Q: Which surface of the target does this antibody Fv cover? The target is a eukaryotic ACB domain-containing protein, with this sequence: MPKTFEEAAAAIKDWNPTNQPSNDDKLTIYALYKQATVGDNNTPRPGMFDLTGKAKHDAWTAKKGLSQEDAKAAYVAEVERQMSVYQ
The starting binder is: VH: EVQLVESGGGLVQPGRSLKLSCLASGSSLSNFNAKWIRQAPGKGLEWVASINNDGSEIYYADTVKGRFTISRDNARNTLYLQMTSLRSEDTALYYCAALDVGRVFDAQEFWGPGTVVTVSS VL: EIVLTQSPTTMAASPGEKVTLNCLASSSVNTITWYQQKSGASPKLWIYGTSNLASGVPNRFSGSGSGTSYSLAISSMEAEDVATYYCLHEGPDSPQTFGAGTKLELK

Folding the sequences together gives this model.
Amino acid sequence: MPKTFEEAAAAIKDWNPTNQPSNDDKLTIYALYKQATVGDNNTPRPGMFDLTGKAKHDAWTAKKGLSQEDAKAAYVAEVERQMSVYQ
Amino acid sequence: EVQLVESGGGLVQPGRSLKLSCLASGSSLSNFNAKWIRQAPGKGLEWVASINNDGSEIYYADTVKGRFTISRDNARNTLYLQMTSLRSEDTALYYCAALDVGRVFDAQEFWGPGTVVTVSS
Amino acid sequence: EIVLTQSPTTMAASPGEKVTLNCLASSSVNTITWYQQKSGASPKLWIYGTSNLASGVPNRFSGSGSGTSYSLAISSMEAEDVATYYCLHEGPDSPQTFGAGTKLELK
């Protein structure tokens, strides 16, 4: 079933599968969401004692150049993929 | 269990030098980003210096830049702080702390009990 | 440079009371880390990434905030929570800035 970006974002908010997504899959959803809603990452990179923040920052930075519309489409596809894999 | 133990503190006169050591056990220090944090008597925490796991990134507080050198010897599982041109303001308990670089989403940070440095004329 | 202002400087709470400790940044930051230090002991990582509890931290603790205003909350004070709590910000080139701390006492 196709979903809009807004529907996919709402679905993720309360999604709590028994099998939790891998850390890489969590970062992919985060990065696509940020690219879709903000665009390219222009924030400073976090330092060596904020490992979670650094990983999030780098994942978002790797999406640089993806248009907000293409990021929205990729986000919807990735949400659907993860919800089919993790139950 | 990862443990950190600092040593090398003592009483010294202003202008002298000390070298602090922080020996890690229970894991290889090469898995850790490390830092020195100090606490003057009755005061809060003050960052001194940081070094990443392979030693390629090193940062110093402005108050110690040019006088202190952080280094690591991963083969000996030891972190160092070489302190020169010591001042009374450097008097503190010096902690080493280390963050496991493999634990990105469930941060695990270890602290030693500290070693006392007293700089007094 | 970012300055972290912790308030109150000292706070007393009775067992069972809700406690809120504040950390105000001089300009917007992305995350705040909290440390707990008991008298005579080394600091312990308590809350990282603003809201994530470190291993072994009781669920009565929480962290929140965004922009310039951050807090650590205890839903129900216990005697073992007596400590000084420090907030920390790590800058983009890995300088670390601590707040001056809030001393939490049992009333």

A: It covers the loop from Pro44 to Asp50, plus helical residues Leu51, Thr52, Asn23 and Leu27. Target residues have no prefix, while H: and L: mark the binder's heavy and light chains, each numbered sequentially. All structures and binding effects here are computed estimates that no experiment has checked.

Q: How does the trial of H:p.Ser50Leu + H:p.Phe105Glu fare?

A: H:Ser50 in CDR-H2 rests against Met48, and H:Phe105 in CDR-H3 against Asn23, Leu27 and Thr52. The pair is predicted to be very harmful. No reliable pose emerges. Leucine may crowd Met48, or glutamate may suit Leu27 poorly.

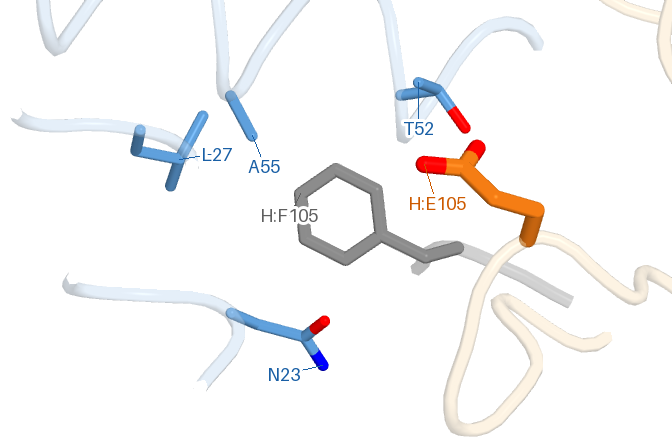
H:p.Phe105Glu, overlaid on the earlier pose near Asn23, Leu27 and Thr52, with the old side chain gray, the new orange and target residues blue. Dashes in these pictures mark polar contacts in a single prediction; the text goes by what most predictions agree on, which may be fewer bonds.

Q: And H:p.Lys35Leu?

A: H:Lys35 in CDR-H1 lies against Phe49. This variant is far less likely to bind, by the model. Its placement is uncertain. Lysine's long chain and charged tip may suit the aromatic ring in a way leucine cannot.

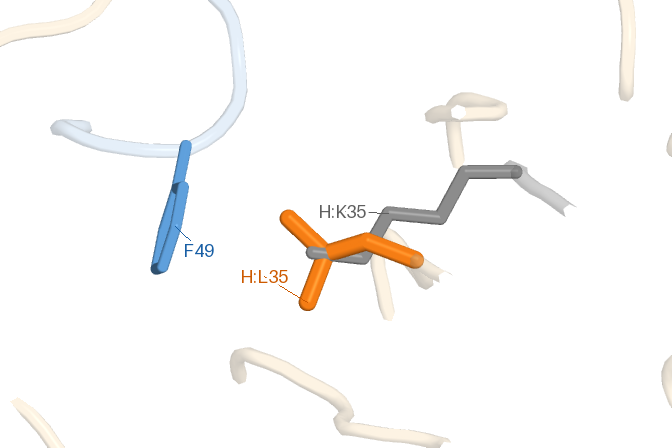
H:p.Lys35Leu beside Phe49.

Q: What about H:p.Asn52Leu + H:p.Glu57Val + H:p.Leu99Asn?

A: In CDR-H2, H:Asn52 contacts Met48 and H:Glu57 grazes it; H:Leu99 in CDR-H3 meets Phe49 and Leu51. The set is predicted to be harmful. The pose is unresolved. Polar asparagine between hydrophobic residues is one plausible cause.

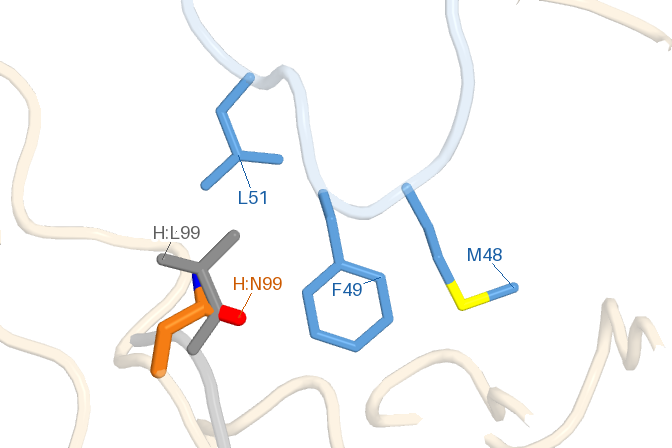
H:p.Leu99Asn, overlaid on the earlier pose near Met48, Phe49 and Leu51.

Q: What comes of H:p.Asn33Arg + H:p.Ser50Thr + H:p.Glu109Leu?

A: H:Asn33 in CDR-H1 touches Met48 and Phe49 and hydrogen-bonds to Met48's backbone. H:Ser50 adjoins Met48, and H:Glu109 in CDR-H3 brushes Phe49. Binding is much less likely, by the model. No dependable pose forms, perhaps because larger side chains crowd Met48.

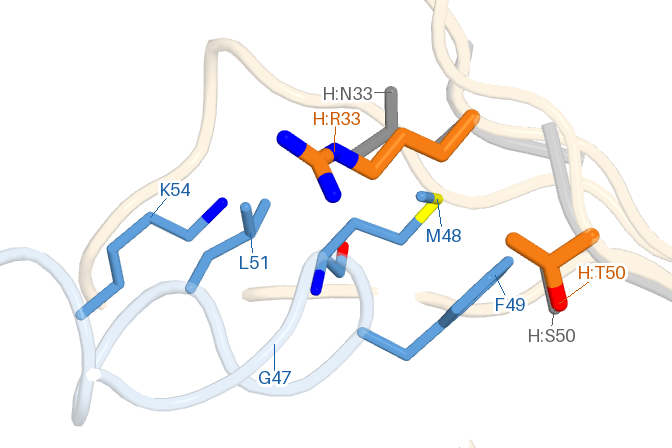
H:p.Asn33Arg + H:p.Ser50Thr, overlaid on the earlier pose near Met48, Phe49 and Leu51.

Q: How about H:p.Ser50Leu + L:p.Pro92Trp?

A: H:Ser50 contacts Met48, and L:Pro92 in CDR-L3 sits on Pro44. Together they are predicted to be severely harmful. The binder has no convincing placement. Every enlargement of H:Ser50 accompanies a large loss, suggesting limited room, though none is isolated.

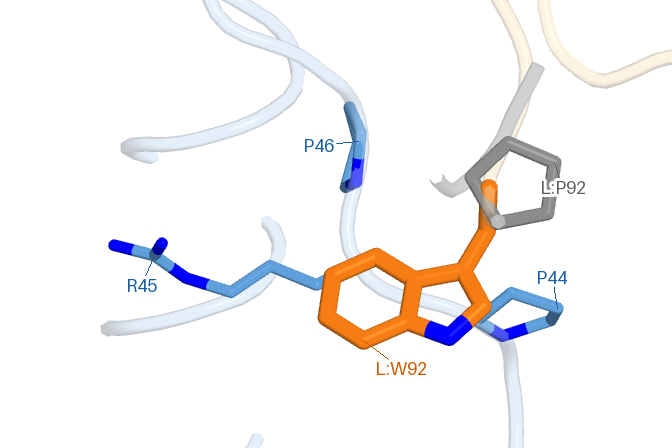
L:p.Pro92Trp, overlaid on the earlier pose near Pro44, Arg45 and Pro46.

Q: And H:p.Asn33Phe + H:p.Lys35Val + L:p.Thr31His?

A: H:Asn33 holds Met48 and Phe49, H:Lys35 meets Phe49, and L:Thr31 in CDR-L1 hydrogen-bonds to Asp50. The result is less likely to bind, by the model. The pose changes: H:Phe33 lands on Leu51, Thr52 and Ala55, H:Val35 has no lasting contact, and L:His31 only skims Asp50. The original grip on the loop seems disrupted.

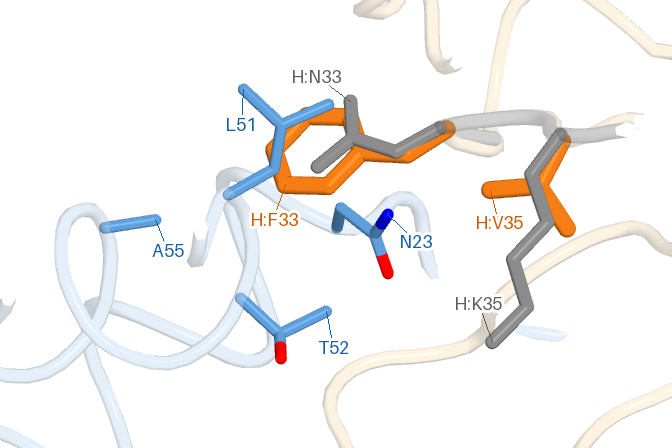
H:p.Asn33Phe + H:p.Lys35Val near Leu51, Thr52 and Ala55, with the old binder overlaid on the new pose.

Q: What does H:p.Asn33Leu + H:p.Ala34Ile + H:p.Asn52Leu do?

A: Both asparagines contact Met48, H:Asn33 also touches Phe49, and neighboring H:Ala34 grazes Phe49. This trial is predicted to be highly harmful. With no trustworthy pose, the cause is unclear, although the added bulk may distort the site around Met48.

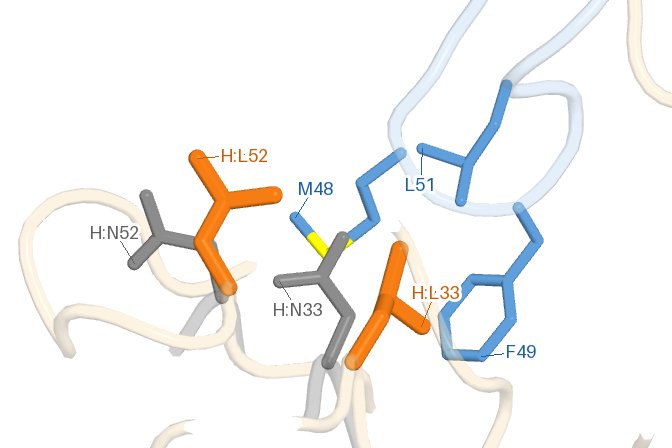
H:p.Asn33Leu + H:p.Asn52Leu, overlaid on the earlier pose near Met48, Phe49 and Leu51.

Q: What of H:p.Val101Leu + H:p.Val104Thr + H:p.Glu109Arg?

A: Within CDR-H3, H:Val101 brushes Leu51, H:Val104 leans on Leu51 while its backbone hydrogen-bonds to Thr52, and H:Glu109 skims Phe49. The variant is much less likely to bind, by the model. Its pose is indeterminate. Polarity beside Leu51 or the charge reversal could be responsible.

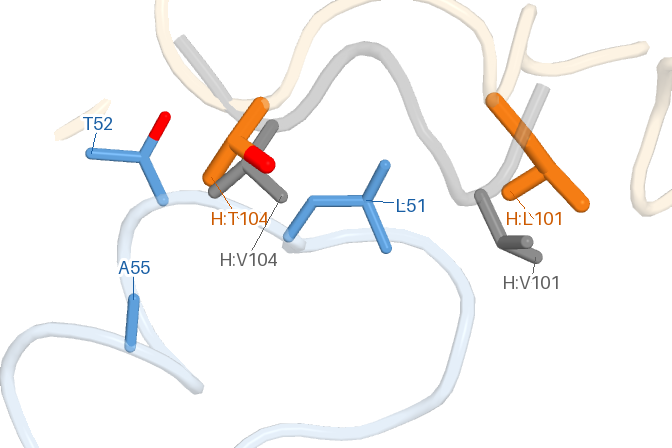
H:p.Val104Thr + H:p.Val101Leu beside Leu51, Thr52 and Ala55.

Q: And H:p.Tyr59Gln?

A: H:Tyr59 in CDR-H2 flanks Met48. The mutation is predicted to be harmless, with no real gain, so the starting design remains the current lead. Glutamine still contacts Met48, H:Ser50 gains Phe49, and L:Ser94 loses its hydrogen bond to Met48's backbone. The ring appears dispensable.

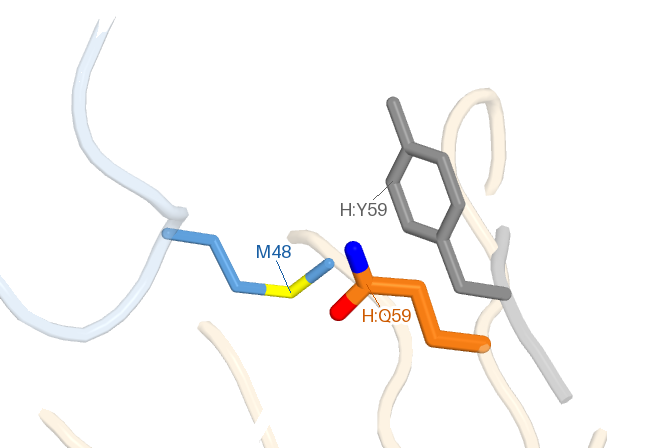
H:p.Tyr59Gln beside Met48.

Q: How does L:p.Pro95Val fare?

A: L:Pro95 in CDR-L3 has no stable target contact. The mutation is predicted to be helpful, and the variant becomes the current lead. Valine makes no stable contact either, so contacts don't explain the gain; removing proline might let the loop settle differently.

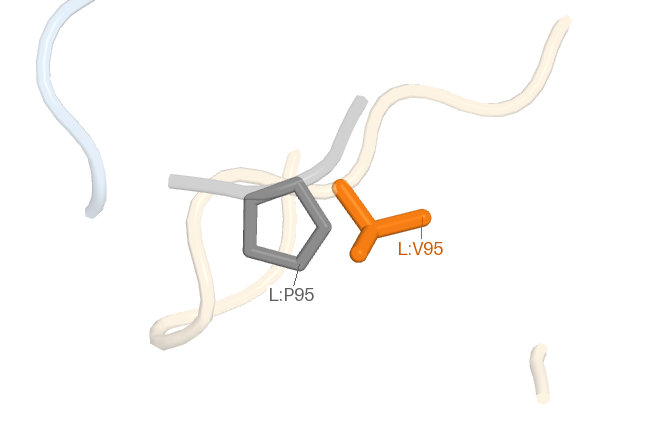
L:p.Pro95Val, with no target residue near enough to draw.

Q: What about H:p.Ala107Ile + L:p.Thr31Lys + L:p.Pro92Ser?

A: In the current lead, H:Ala107 in CDR-H3 has no lasting contact, L:Thr31 only grazes Asp50, and L:Pro92 rests on Pro44. This variant is more likely to bind, by the model, and all three mutations carry forward. H:Ile107 reaches Leu51, L:Lys31 forms a salt bridge with Asp50, and L:Ser92 skims Pro44 through Gly47. H:Phe105 gains Lys26, while H:Val104 leaves Leu51. Charge pairing and hydrophobic contact are plausible contributors, but neither is isolated.

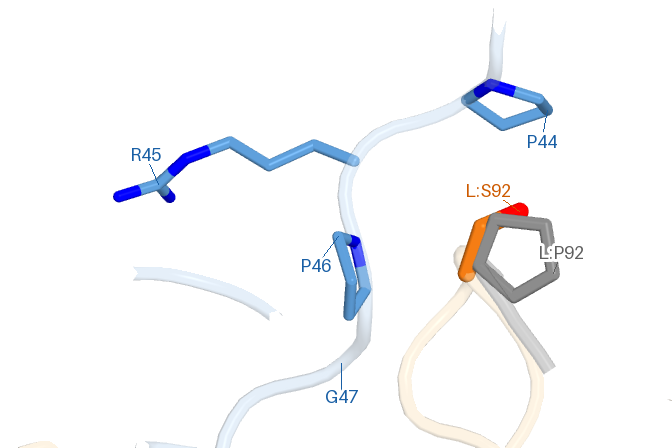
L:p.Pro92Ser beside Pro44, Arg45, Pro46 and Gly47.

Q: And H:p.Asn33Ile + L:p.Ser92Trp?

A: H:Asn33 touches Met48 and Phe49, with its hydrogen bond to Met48's backbone; L:Ser92 brushes Pro44 through Gly47. The pair is predicted to be neutral, and the current lead stays. H:Ile33 loses that bond but adds Leu51, while L:Trp92 covers Pro44, Arg45 and Pro46. Gains and losses may cancel. Since tryptophan fits here, H:p.Ser50Leu looks the likelier culprit in their earlier pairing.

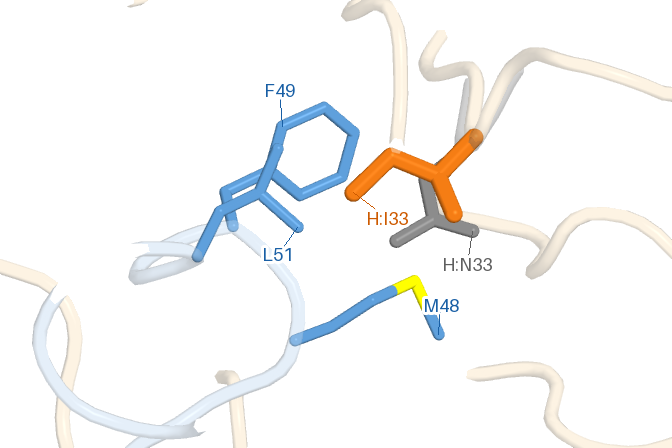
H:p.Asn33Ile beside Met48, Phe49 and Leu51.

Q: What follows from H:p.Glu57Ile + H:p.Glu109Tyr + L:p.Tyr48Arg?

A: H:Glu57, H:Glu109 and framework residue L:Tyr48 lightly touch Met48, Phe49 and Thr52, respectively. Changing them is predicted to be very harmful. No credible pose results. Such faint contacts explain little; these residues may instead support the binder's own structure.

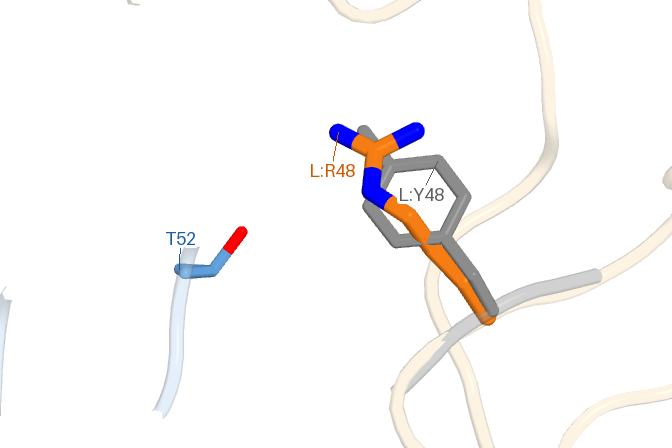
L:p.Tyr48Arg, overlaid on the earlier pose near Thr52.

Q: How about H:p.Asn33His + H:p.Leu99Ile?

A: H:Asn33 contacts Met48 and Phe49 and bonds to Met48's backbone, while H:Leu99 spans Phe49 and Leu51. The combination is predicted to be helpful and becomes the current lead. Both new residues keep those neighbors, though the hydrogen bond disappears. A better shape fit around Phe49 is possible, but the contacts don't establish it or single out either mutation.

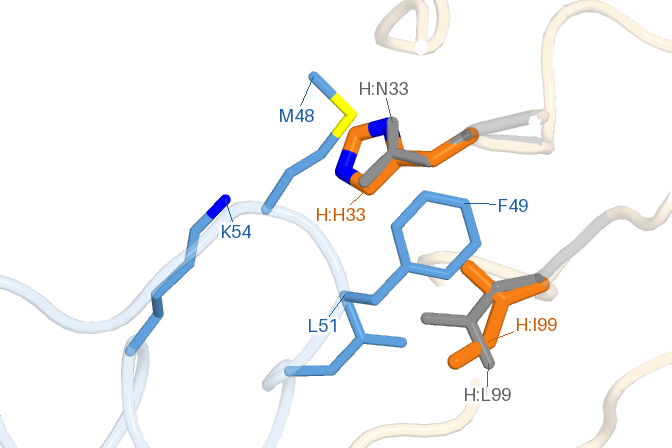
H:p.Asn33His + H:p.Leu99Ile beside Met48, Phe49 and Leu51.

Q: And H:p.Phe105Leu + H:p.Ile107Trp?

A: H:Phe105 covers Asn23, Lys26, Leu27 and Thr52, and H:Ile107 meets Leu51. Binding becomes far less likely, by the model. H:Leu105 loses Leu27. H:Trp107 contacts Asp50 and Leu51 and hydrogen-bonds to Thr52, and H:Val104 gains a backbone-to-backbone bond with Thr52. These additions apparently cannot offset losing the phenyl ring, accommodating tryptophan, or both.

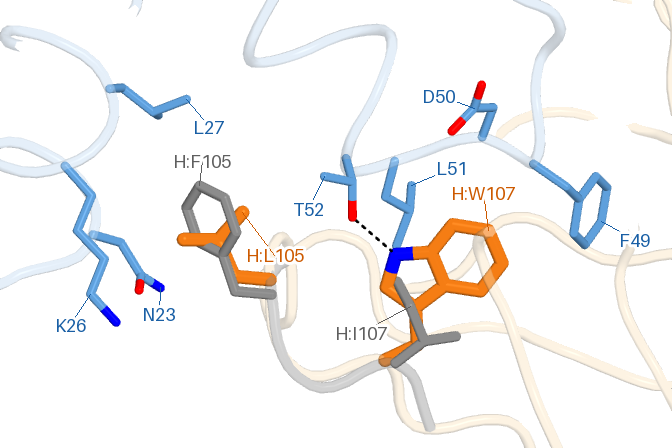
H:p.Phe105Leu + H:p.Ile107Trp beside Asn23, Lys26, Leu27, Asp50, Leu51 and Thr52.

Q: What does H:p.Lys35Trp do?

A: H:Lys35 still lies against Phe49. Replacing it is predicted to be harmful. Tryptophan keeps that contact and H:Ser50 gains one with Phe49, so lost contacts are not the explanation. As with leucine and valine, the missing charge or flexibility may matter.

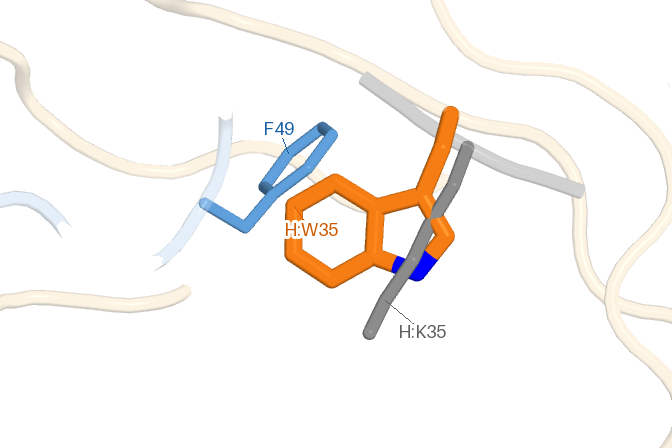
H:p.Lys35Trp beside Phe49.

Q: Which design is best overall?

A: It carries H:p.Asn33His + H:p.Leu99Ile + H:p.Ala107Ile + L:p.Thr31Lys + L:p.Pro92Ser + L:p.Pro95Val. It is far more likely to bind than the start, by the model, and its interface is confidently predicted. Its sequence is: VH: EVQLVESGGGLVQPGRSLKLSCLASGSSLSNFHAKWIRQAPGKGLEWVASINNDGSEIYYADTVKGRFTISRDNARNTLYLQMTSLRSEDTALYYCAAIDVGRVFDIQEFWGPGTVVTVSS VL: EIVLTQSPTTMAASPGEKVTLNCLASSSVNKITWYQQKSGASPKLWIYGTSNLASGVPNRFSGSGSGTSYSLAISSMEAEDVATYYCLHEGSDSVQTFGAGTKLELK

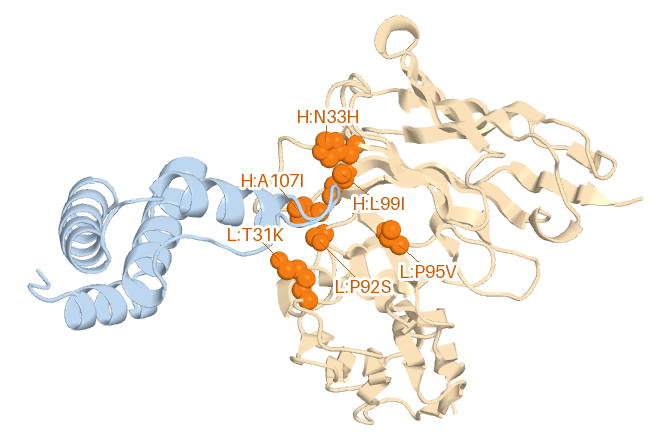
The whole final complex, target pale blue and binder pale orange, with side chains that differ from the start as orange spheres.

Q: What does this target want from a binder?

A: The predictions favor a close fit around Met48, Phe49 and Leu51. Met48 sits among H:His33, small H:Ser50, H:Asn52 and H:Tyr59, where glutamine also serves. Phe49 favors H:Lys35, with H:His33 and H:Ile99 alongside, and Leu51 suits the aliphatic H:Ile99 and H:Ile107. Aromatic H:Phe105 reaches the helix bearing Leu27.

Polar contacts complete the favored arrangement. Positive L:Lys31 pairs with Asp50, L:Glu90 hydrogen-bonds to the backbone from Met48 to Asp50, L:Ser94 to that of Met48, and H:Val104's backbone to Thr52. Away from direct contact, L:Val95 is preferred over proline.

The predictions argue most directly against hydrophobic replacements for H:Lys35. Less certainly, since these changes come in combinations, they discourage enlarging H:Ser50, putting leucine at H:Asn52, making H:Ile99 polar, or replacing H:Phe105 or H:Glu109.